# Side-chain swaps in a minibinder against a CarD-like protein

The target was a CarD-like/TRCF RNAP-interacting domain-containing protein from Bacillota.

Target sequence: MVNYEEKVFHPNLGICDVTGIDKKEKRMVITAADGSTCSIPFESLPRVGVRNLMESDEADLIMKKLFTPKQESSLPASLTLMQIQQSIVDYKLEQQVQLLIGLLYWKYAEGKKGIRYQECLSRIEGVLCEELSFVLDLSKDLLVERLEDCYRSMA

Starting binder sequence: MMTEREEKERSFDLSLELIELKFDGIRELRRARGIVTPEDRALARYLYDIGLHSGPGSRLSIEEKEREIEEARRLVAELRREAAERAA

Predicted starting complex, target first:
């Protein structure tokens, strides 16, 4: 049984507050930053991808990995767009971090082009930087800017 | 004085430096001492904690980050010297 905290991550809504627990109907009510609400059955939470936010120590490690780019690709050359799209919705934090690192490397070190790849990068970067900036109490826009600068400098 | 943007940039840069110092300190601790002991684990946990930032419920001010950085720099420099002596 997963023990959810006061704030959770939703893959489409981002960081949400847990604003209601309906034990009778077995539903969780979450409220996104824009004020929209969503009622989700308890049994559906893992499948939807709702999870607790990363721990501060996890966030520190992820920041270190992101800002220490390697001079080599972290992704298999055979990885398809469909597999990338599936990995984005897989909700496994470590895999998503490696995907972000790999897409940044493809963009800046290998000059990979394509609107679909850029859309995937933008999505995963936005999601992870939103969570990181919240956990670490940093500006999301600065985090994205500095991360892009870091990889641009590497190239 | 600093604008709001400049404060956010300063806070970000300090946080990134604290994170880097944390992991440099852990690396130098391992190089300097080589053995994980209860004392070394406490030091590693301390180094790990010096870069803690507010998540839900807490945060560090710029001044607090600056103090943590000064302390972390001294510790990392000490560990670096110790590691260099062990390698000699």
């Amino acid at each position: 049984m997963v023990n959810y905290e006061e704030k959770v991550f939703h893959p489409n809504l981002g960081i949400c507050d847990v604003t209601g627990i309906d034990k009778k109907e077995k539903r969780m009510v979450i409220t996104a930053a824009d004020g929209s609400t969503c009622s989700i059955p308890f049994e559906s939470l893992p499948r939807v991808g709702v999870r607790n936010l990363m721990e501060s120590d996890e966030a520190d490690l992820i920041m270190k990995k992101l800002f220490t780019p390697k001079q080599e690709s972290s992704l298999p050359a055979s990885l398809t767009l469909m597999q990338i799209q599936q990995s984005i919705v897989d909700y496994k934090l470590e895999q998503q971090v490696q995907l972000l690192i790999g897409l940044l490397y493809w963009k800046y070190a290998e000059g990979k082009k394509g609107i679909r790849y850029q859309e995937c990068l933008s999505r995963i970067e936005g999601v992870l930087c939103e969570e990181l900036s919240f956990v670490l109490d940093l500006s999301k826009d600065l985090l994205v800017e500095r991360l892009e600068d870091c990889y641009r400098s590497m190239a | 004085m600093m604008t709001e943007r400049e404060e956010k940039e300063r806070s970000f840069d300090l946080s990134l430096e604290l994170i880097e110092l944390k992991f440099d300190g852990i690396r130098e601790l391992r190089r300097a001492r080589g053995i994980v002991t209860p004392e070394d684990r406490a030091l590693a946990r301390y180094l790990y904690d010096i870069g803690l930032h507010s998540g839900p419920g807490s945060r560090l001010s710029i001044e607090e980050k600056e103090r943590e950085i000064e302390e972390a720099r001294r510790l990392v420099a000490e560990l670096r010297r110790e590691a260099a002596e062990r390698a000699a």

All structures were predicted, and every binding outcome was inferred from them rather than measured.

## Binder position 9 and the loop after helix 2

The first mutant combined Glu9Trp and Phe23Gly in binder helix 1 with Tyr48His in helix 2. Glu9 had rested on target Leu142, Phe23 had covered target Asp60, Leu61 and Lys64, and Tyr48 had hydrogen-bonded to target Asp57. Versus the parent sequence (the best design so far), predicted binding was far worse. No reliable complex emerged, possibly because glycine left a broad patch uncovered.

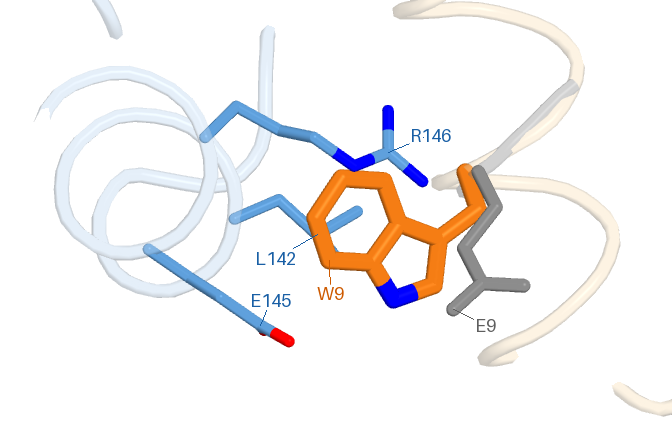
Glu9Trp superimposed on the parent pose, with the old side chain gray, the new one orange, and target Leu142, Glu145 and Arg146 blue. Here and below, any dashes link polar atoms that lie close in one sampled model; the text goes by what most predictions agree on, which may be fewer bonds.

Glu9Ala and Tyr48Phe altered the same contacts with target Leu142 and Asp57, while Leu52Ala shortened a loop residue that had grazed target Ser56 and Asp60. Predicted binding with these swaps worsened. Ala9 still met target Leu142, but Phe48 only brushed target Asp57 and Ala52 had no lasting contact. Losing the tyrosine hydroxyl, and with it the hydrogen bond, plausibly contributed.

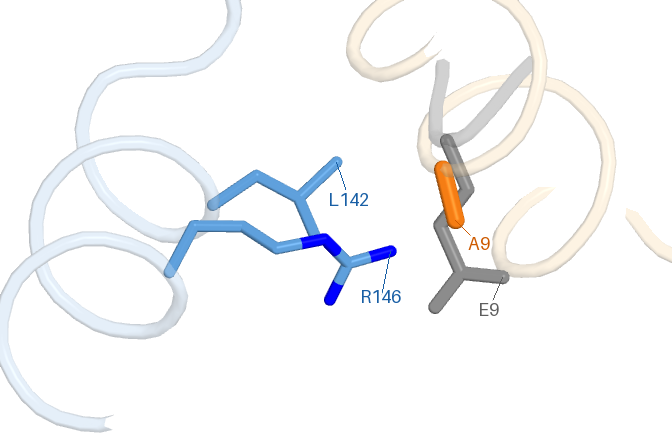
Glu9Ala beside target Leu142 and Arg146.

Glu9Arg reversed the charge beside target Leu142 and came with the loop swaps His53Ile and Ser54Ala. His53 had made no stable contact, and Ser54 had skimmed target Val135, Leu136 and Asp137. The combination appeared highly detrimental to modelled binding. The binder docked differently, with none of the new residues engaged. Repulsion between Arg9 and target Arg146 may have disfavored the original arrangement.

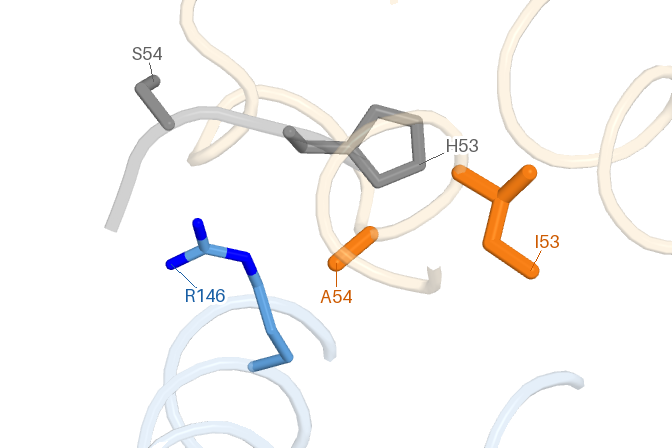
Ser54Ala and His53Ile with target Arg146, the parent superimposed on the mutant pose.

Glu9Ala, at the contact with target Leu142, was next joined by Leu52Arg and Pro56Leu. In the loop, Leu52 had lightly touched target Ser56 and Asp60, and Pro56 target Phe134. In this model, the swaps appeared to leave the binder worse at binding the target. Ala9 kept its contact, while Arg52 grazed target Ser56 and Asp57, and Leu56 target Val135 and Leu136. These marginal changes did not explain the decline.

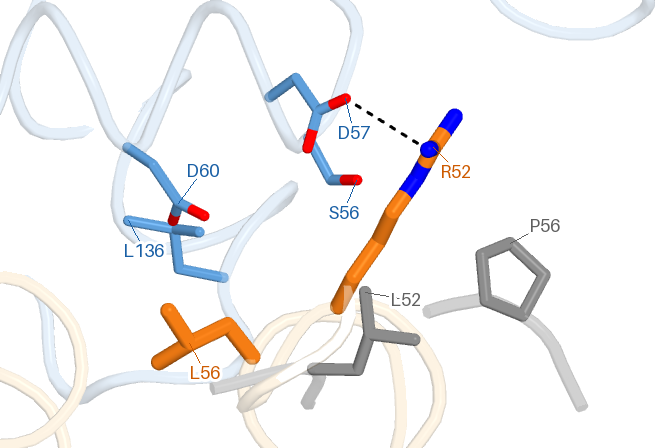
Pro56Leu and Leu52Arg with target Ser56, Asp57, Asp60 and Leu136, in the mutant pose.

Glu9Tyr placed a ring at the contact with target Leu142, alongside His53Trp at an unengaged loop position and Lys65Gln in helix 3, where lysine had just reached target Leu138. Versus the parent sequence, this mutant was predicted to bind far worse. Its placement was uncertain, so crowding by the larger rings remained conjecture.

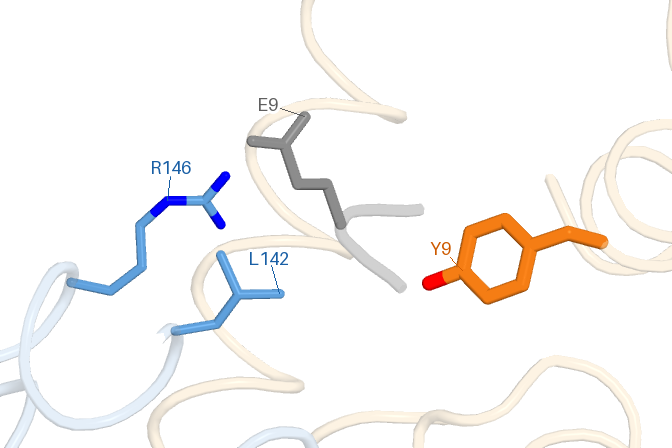
Glu9Tyr on the parent pose, near target Leu142 and Arg146.

## Binder position 12 and its surroundings

Arg5Phe, Phe12Val and Leu16Phe all lay in helix 1. Arg5 had formed a salt bridge with target Glu145, and Leu16 had leaned on target Phe67. Phe12 had nestled among target Met63, Phe67, Leu138, Leu142, Leu143 and Arg146. Computed binding with these swaps worsened sharply. In an altered pose, Phe5 and Val12 were disengaged and Phe16 lay against target Thr68 and Pro69. Valine was probably too small for the largely hydrophobic pocket, and the salt bridge was also gone.

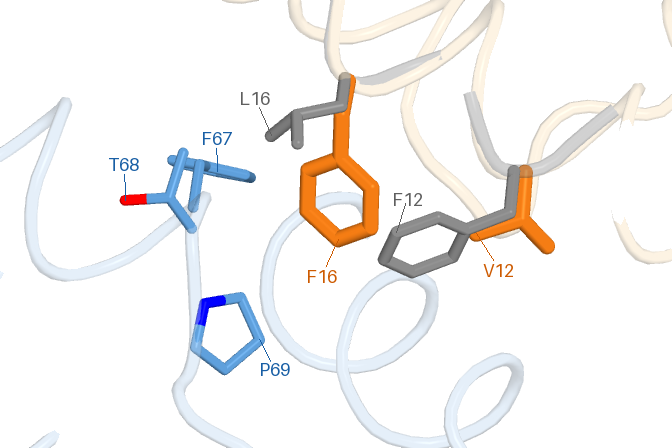
Phe12Val and Leu16Phe with target Phe67, Thr68 and Pro69, in the mutant pose.

Phe12Trp enlarged the ring in that pocket, while Asp13Glu and the loop swap Arg59Asp changed the salt-bridge partners of target Arg146 and Asp137, respectively. The set appeared strongly detrimental to predicted binding. No dependable pose was found. Tryptophan may have overfilled the pocket, and Asp59 may have repelled target Asp137.

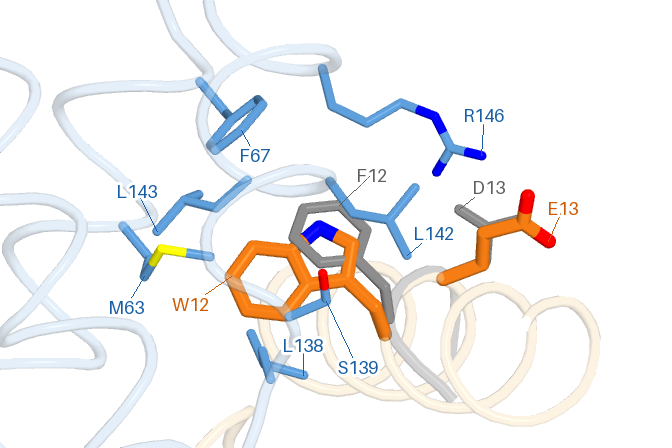
Phe12Trp and Asp13Glu on the parent pose, among target Met63, Phe67, Leu138, Leu142, Leu143 and Arg146.

Phe12Arg put a charge at the pocket position, Gly51Ala altered a loop residue that had brushed target Asp60, and Arg59Gly removed the side chain paired with target Asp137. In this model, the swaps appeared to leave the binder much worse at binding. It could not be placed reliably, consistent with the cost of burying a charge among leucines and giving up a salt bridge.

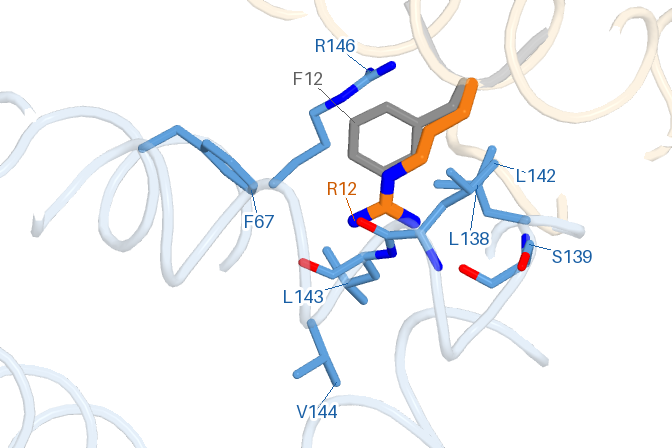
Phe12Arg on the parent pose, among target Phe67, Leu138, Leu142, Leu143 and Arg146.

## Contacts around target Asp60 and Asp137

Ser11Lys, Ile19Met and Phe23Ile were combined in helix 1. Ser11 had grazed target Leu138, Ile19 had rested on target Asp60 and Met63, and Phe23 had spanned target Asp60, Leu61 and Lys64. Versus the parent sequence, modelled binding was far worse. Lys11 gained a salt bridge to target Asp137 and a hydrogen bond to its backbone. However, Met19 retained only target Asp60, Ile23 retained only target Lys64, and binder Leu16 left target Phe67. The lost packing apparently outweighed the polar gains.

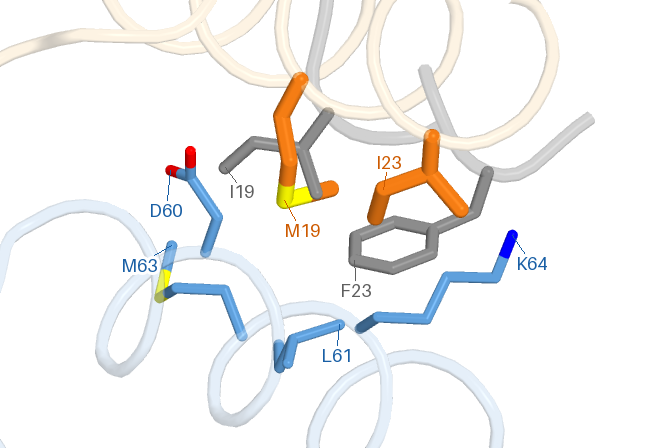
Ile19Met and Phe23Ile with target Asp60, Leu61, Met63 and Lys64.

Lys8Glu and Lys22Asn in helix 1 accompanied Tyr48Val. Lys8 had skimmed target Ser139 and Leu142, Lys22 had formed a salt bridge with target Asp60, and Tyr48 had hydrogen-bonded to target Asp57. Predicted binding with these swaps worsened greatly. The complex was poorly defined, perhaps because both target aspartates lost their polar partners.

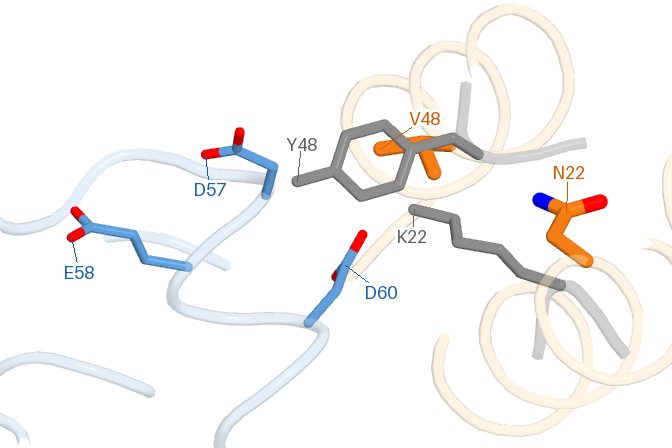
Tyr48Val and Lys22Asn on the parent pose, near target Asp57, Glu58 and Asp60.

Phe12Arg recurred with Tyr48Glu and Leu52Ile, replacing the pocket ring, the partner of target Asp57 and a light contact with target Ser56 and Asp60. Together they appeared severely detrimental to computed binding. No trustworthy pose resulted. Besides the charge in the pocket, an acid facing target Asp57 was probably unfavorable.

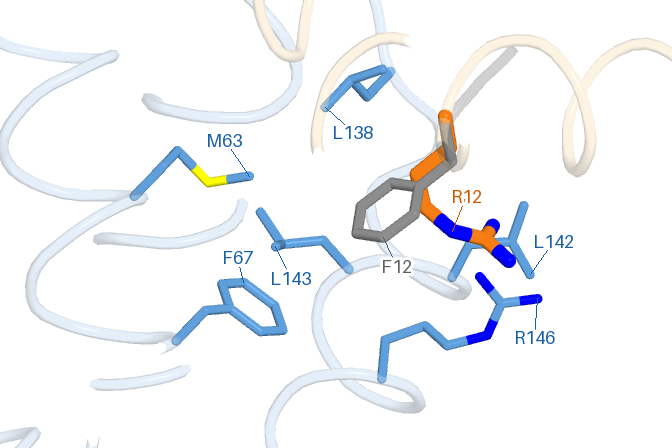
Phe12Arg on the parent pose, with target Met63, Phe67, Leu138, Leu142, Leu143 and Arg146.

The pocket swap Phe12Arg was also combined with Arg59Lys and Ser61Thr in the loop. Arg59 had paired with target Asp137, whereas Ser61 had no regular partner. In this model, the mutant appeared far worse at binding the target. The binder moved to another pose in which none of the new residues held a contact. Because both loop swaps were conservative, Phe12Arg was the likeliest cause, although it was never tested alone.

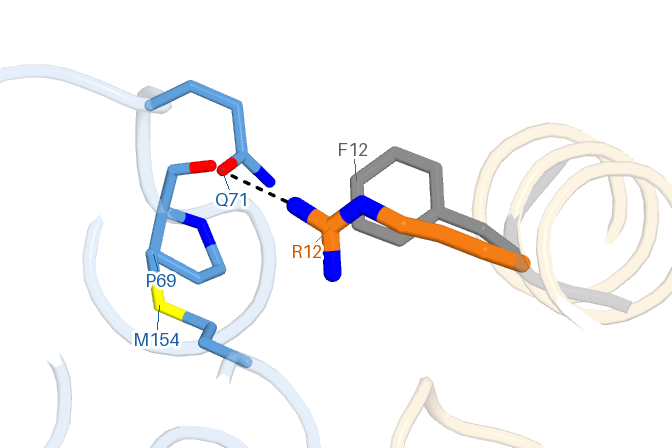
Phe12Arg with target Pro69, Gln71 and Met154, the parent superimposed on the mutant pose.

## The face and flanks of binder helix 1

Glu20His changed a helix 1 residue that had just reached target Lys64. It came with Asp49Asn in helix 2 and Ile69Val in helix 3, both at positions without stable target contacts. The swaps appeared beneficial to predicted binding, and this mutant replaced the starting design as the parent sequence. His20 lightly touched target Phe67 and Thr68, while Asn49 and Val69 stayed unengaged. These contacts explained little, though removing two negative charges may have suited the acidic surface around target Asp57 and Asp60.

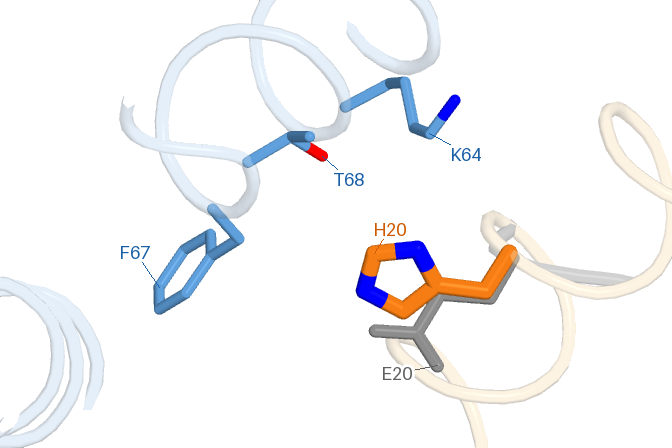
Glu20His with target Lys64, Phe67 and Thr68.

Asp13Gln, Phe23Ser and Leu52His were made in the new parent. There, Asp13 had paired with target Arg146, Phe23 had covered target Asp60, Leu61 and Lys64, and Leu52 had rested on target Ser56. Versus the parent sequence, the mutant was expected to bind far worse. It had no well-defined pose, plausibly because a salt bridge and broad aromatic packing were removed together.

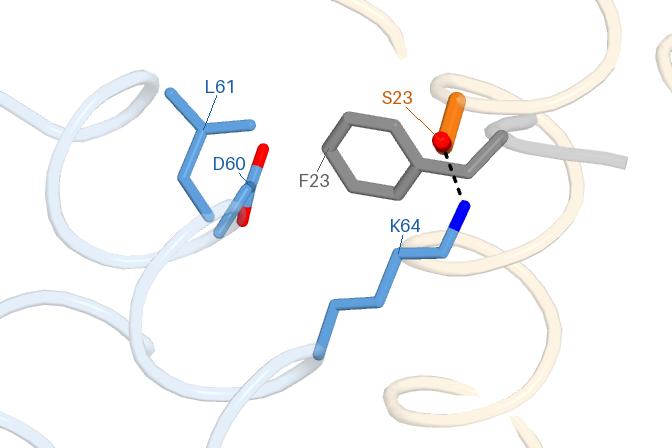
Phe23Ser with target Asp60, Leu61 and Lys64.

Another mutant carried Glu9Gln, Ile19Leu and Tyr48Lys. Glu9 had lain against target Leu142, Ile19 against target Asp60, Met63 and Lys64, and Tyr48 against target Asp57. Modelled binding with these swaps worsened steeply. Gln9 preserved its contact, but Leu19 no longer reached target Lys64, Lys48 was disengaged, and binder Phe12 lost target Met63 and Phe67. This suggested that shape mattered at positions 19 and 48, and that a complementary charge could not stand in for the tyrosine.

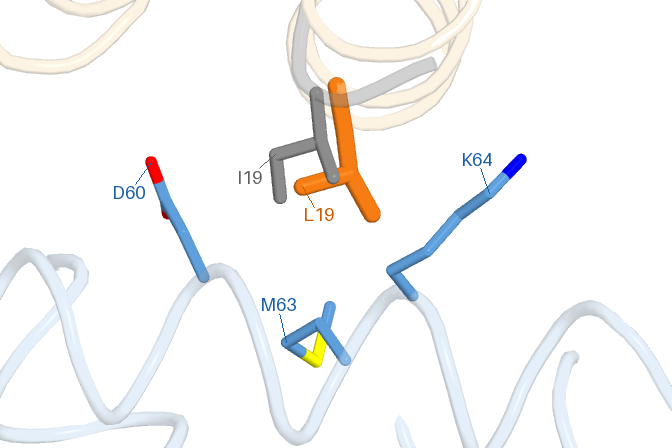
Ile19Leu with target Asp60, Met63 and Lys64.

Ile19Leu, at the same contact site, was then combined with Arg5Tyr and Phe12Asp. Arg5 had paired with target Glu145 while lying near the like-charged target Arg146, and Phe12 had filled the pocket. The combination appeared very detrimental to predicted binding. No credible complex was obtained, most likely because a short, charged aspartate suited the hydrophobic pocket poorly.

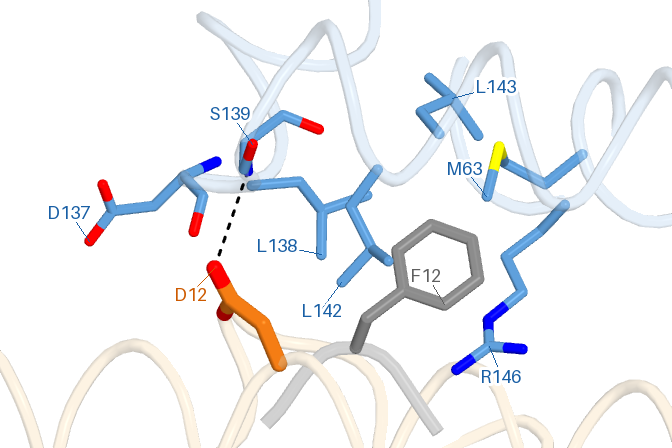
Phe12Asp with target Met63, Leu138, Leu142, Leu143 and Arg146.

Ser11Tyr was introduced with the loop swaps Ile50Leu and Leu52Met. Ser11 had brushed target Leu138, Ile50 had no lasting contact, and Leu52 had sat against target Ser56. In this model, the swaps appeared to leave the binder better at binding the target, and all were retained. Tyr11 settled against target Leu138, Leu50 remained unengaged, and Met52 only grazed target Ser56. Elsewhere, target Lys64 gained a hydrogen bond with binder His20 and a salt bridge with binder Asp24, while binder Phe12 lost target Met63 and Phe67. The added ring packing and polar contacts may have outweighed that loss, but no single swap could be credited.

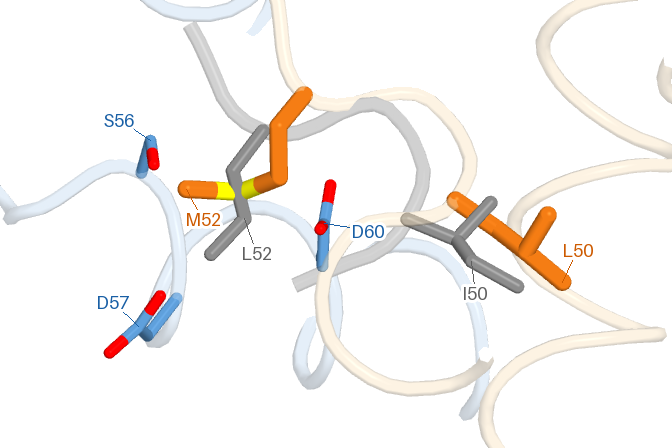
Leu52Met and Ile50Leu with target Ser56, Asp57 and Asp60.

## The whole interface

The best design carried Ser11Tyr, Glu20His, Asp49Asn, Ile50Leu, Leu52Met and Ile69Val. It was predicted to bind far better than the starting design, through a confidently modelled interface.

Final binder sequence: MMTEREEKERYFDLSLELIHLKFDGIRELRRARGIVTPEDRALARYLYNLGMHSGPGSRLSIEEKEREVEEARRLVAELRREAAERAA

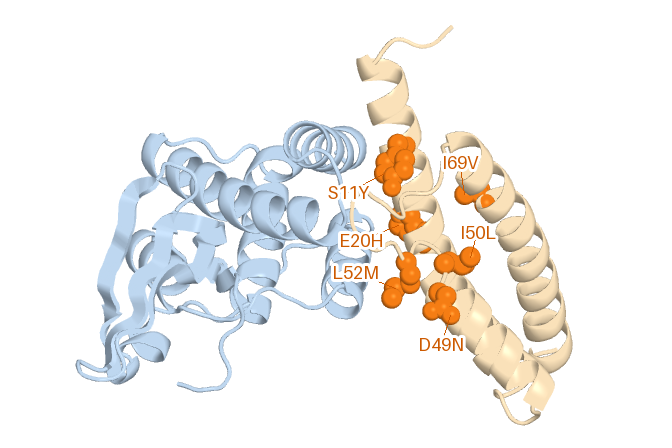
The final complex, with the target pale blue, the binder pale orange and side chains that differ from the start as orange spheres.

The predictions favored a binder whose helix 1 laid hydrophobic side chains across two target patches. On one, binder Phe12 sat among target Leu138, Leu142, Leu143 and Arg146, with Tyr11 adding a ring against target Leu138. On the other, binder Leu16, Ile19 and Phe23 covered the target helix from Asp60 to Phe67. Complementary polar groups surrounded this core: binder Arg5, Asp13 and Lys22 paired with target Glu145, Arg146 and Asp60, respectively, binder His20 and Asp24 engaged target Lys64, and binder Tyr48 hydrogen-bonded to target Asp57.

The predictions disfavored mutants that made binder position 12 charged, smaller or larger, removed the ring at 23, reshaped Ile19, replaced Tyr48 or Glu9, or broke the helix 1 salt bridges. Because swaps always came in groups, these individual preferences remained inferences. Predicted gains came from keeping the core side chains and changing positions at or beyond the edge of the interface.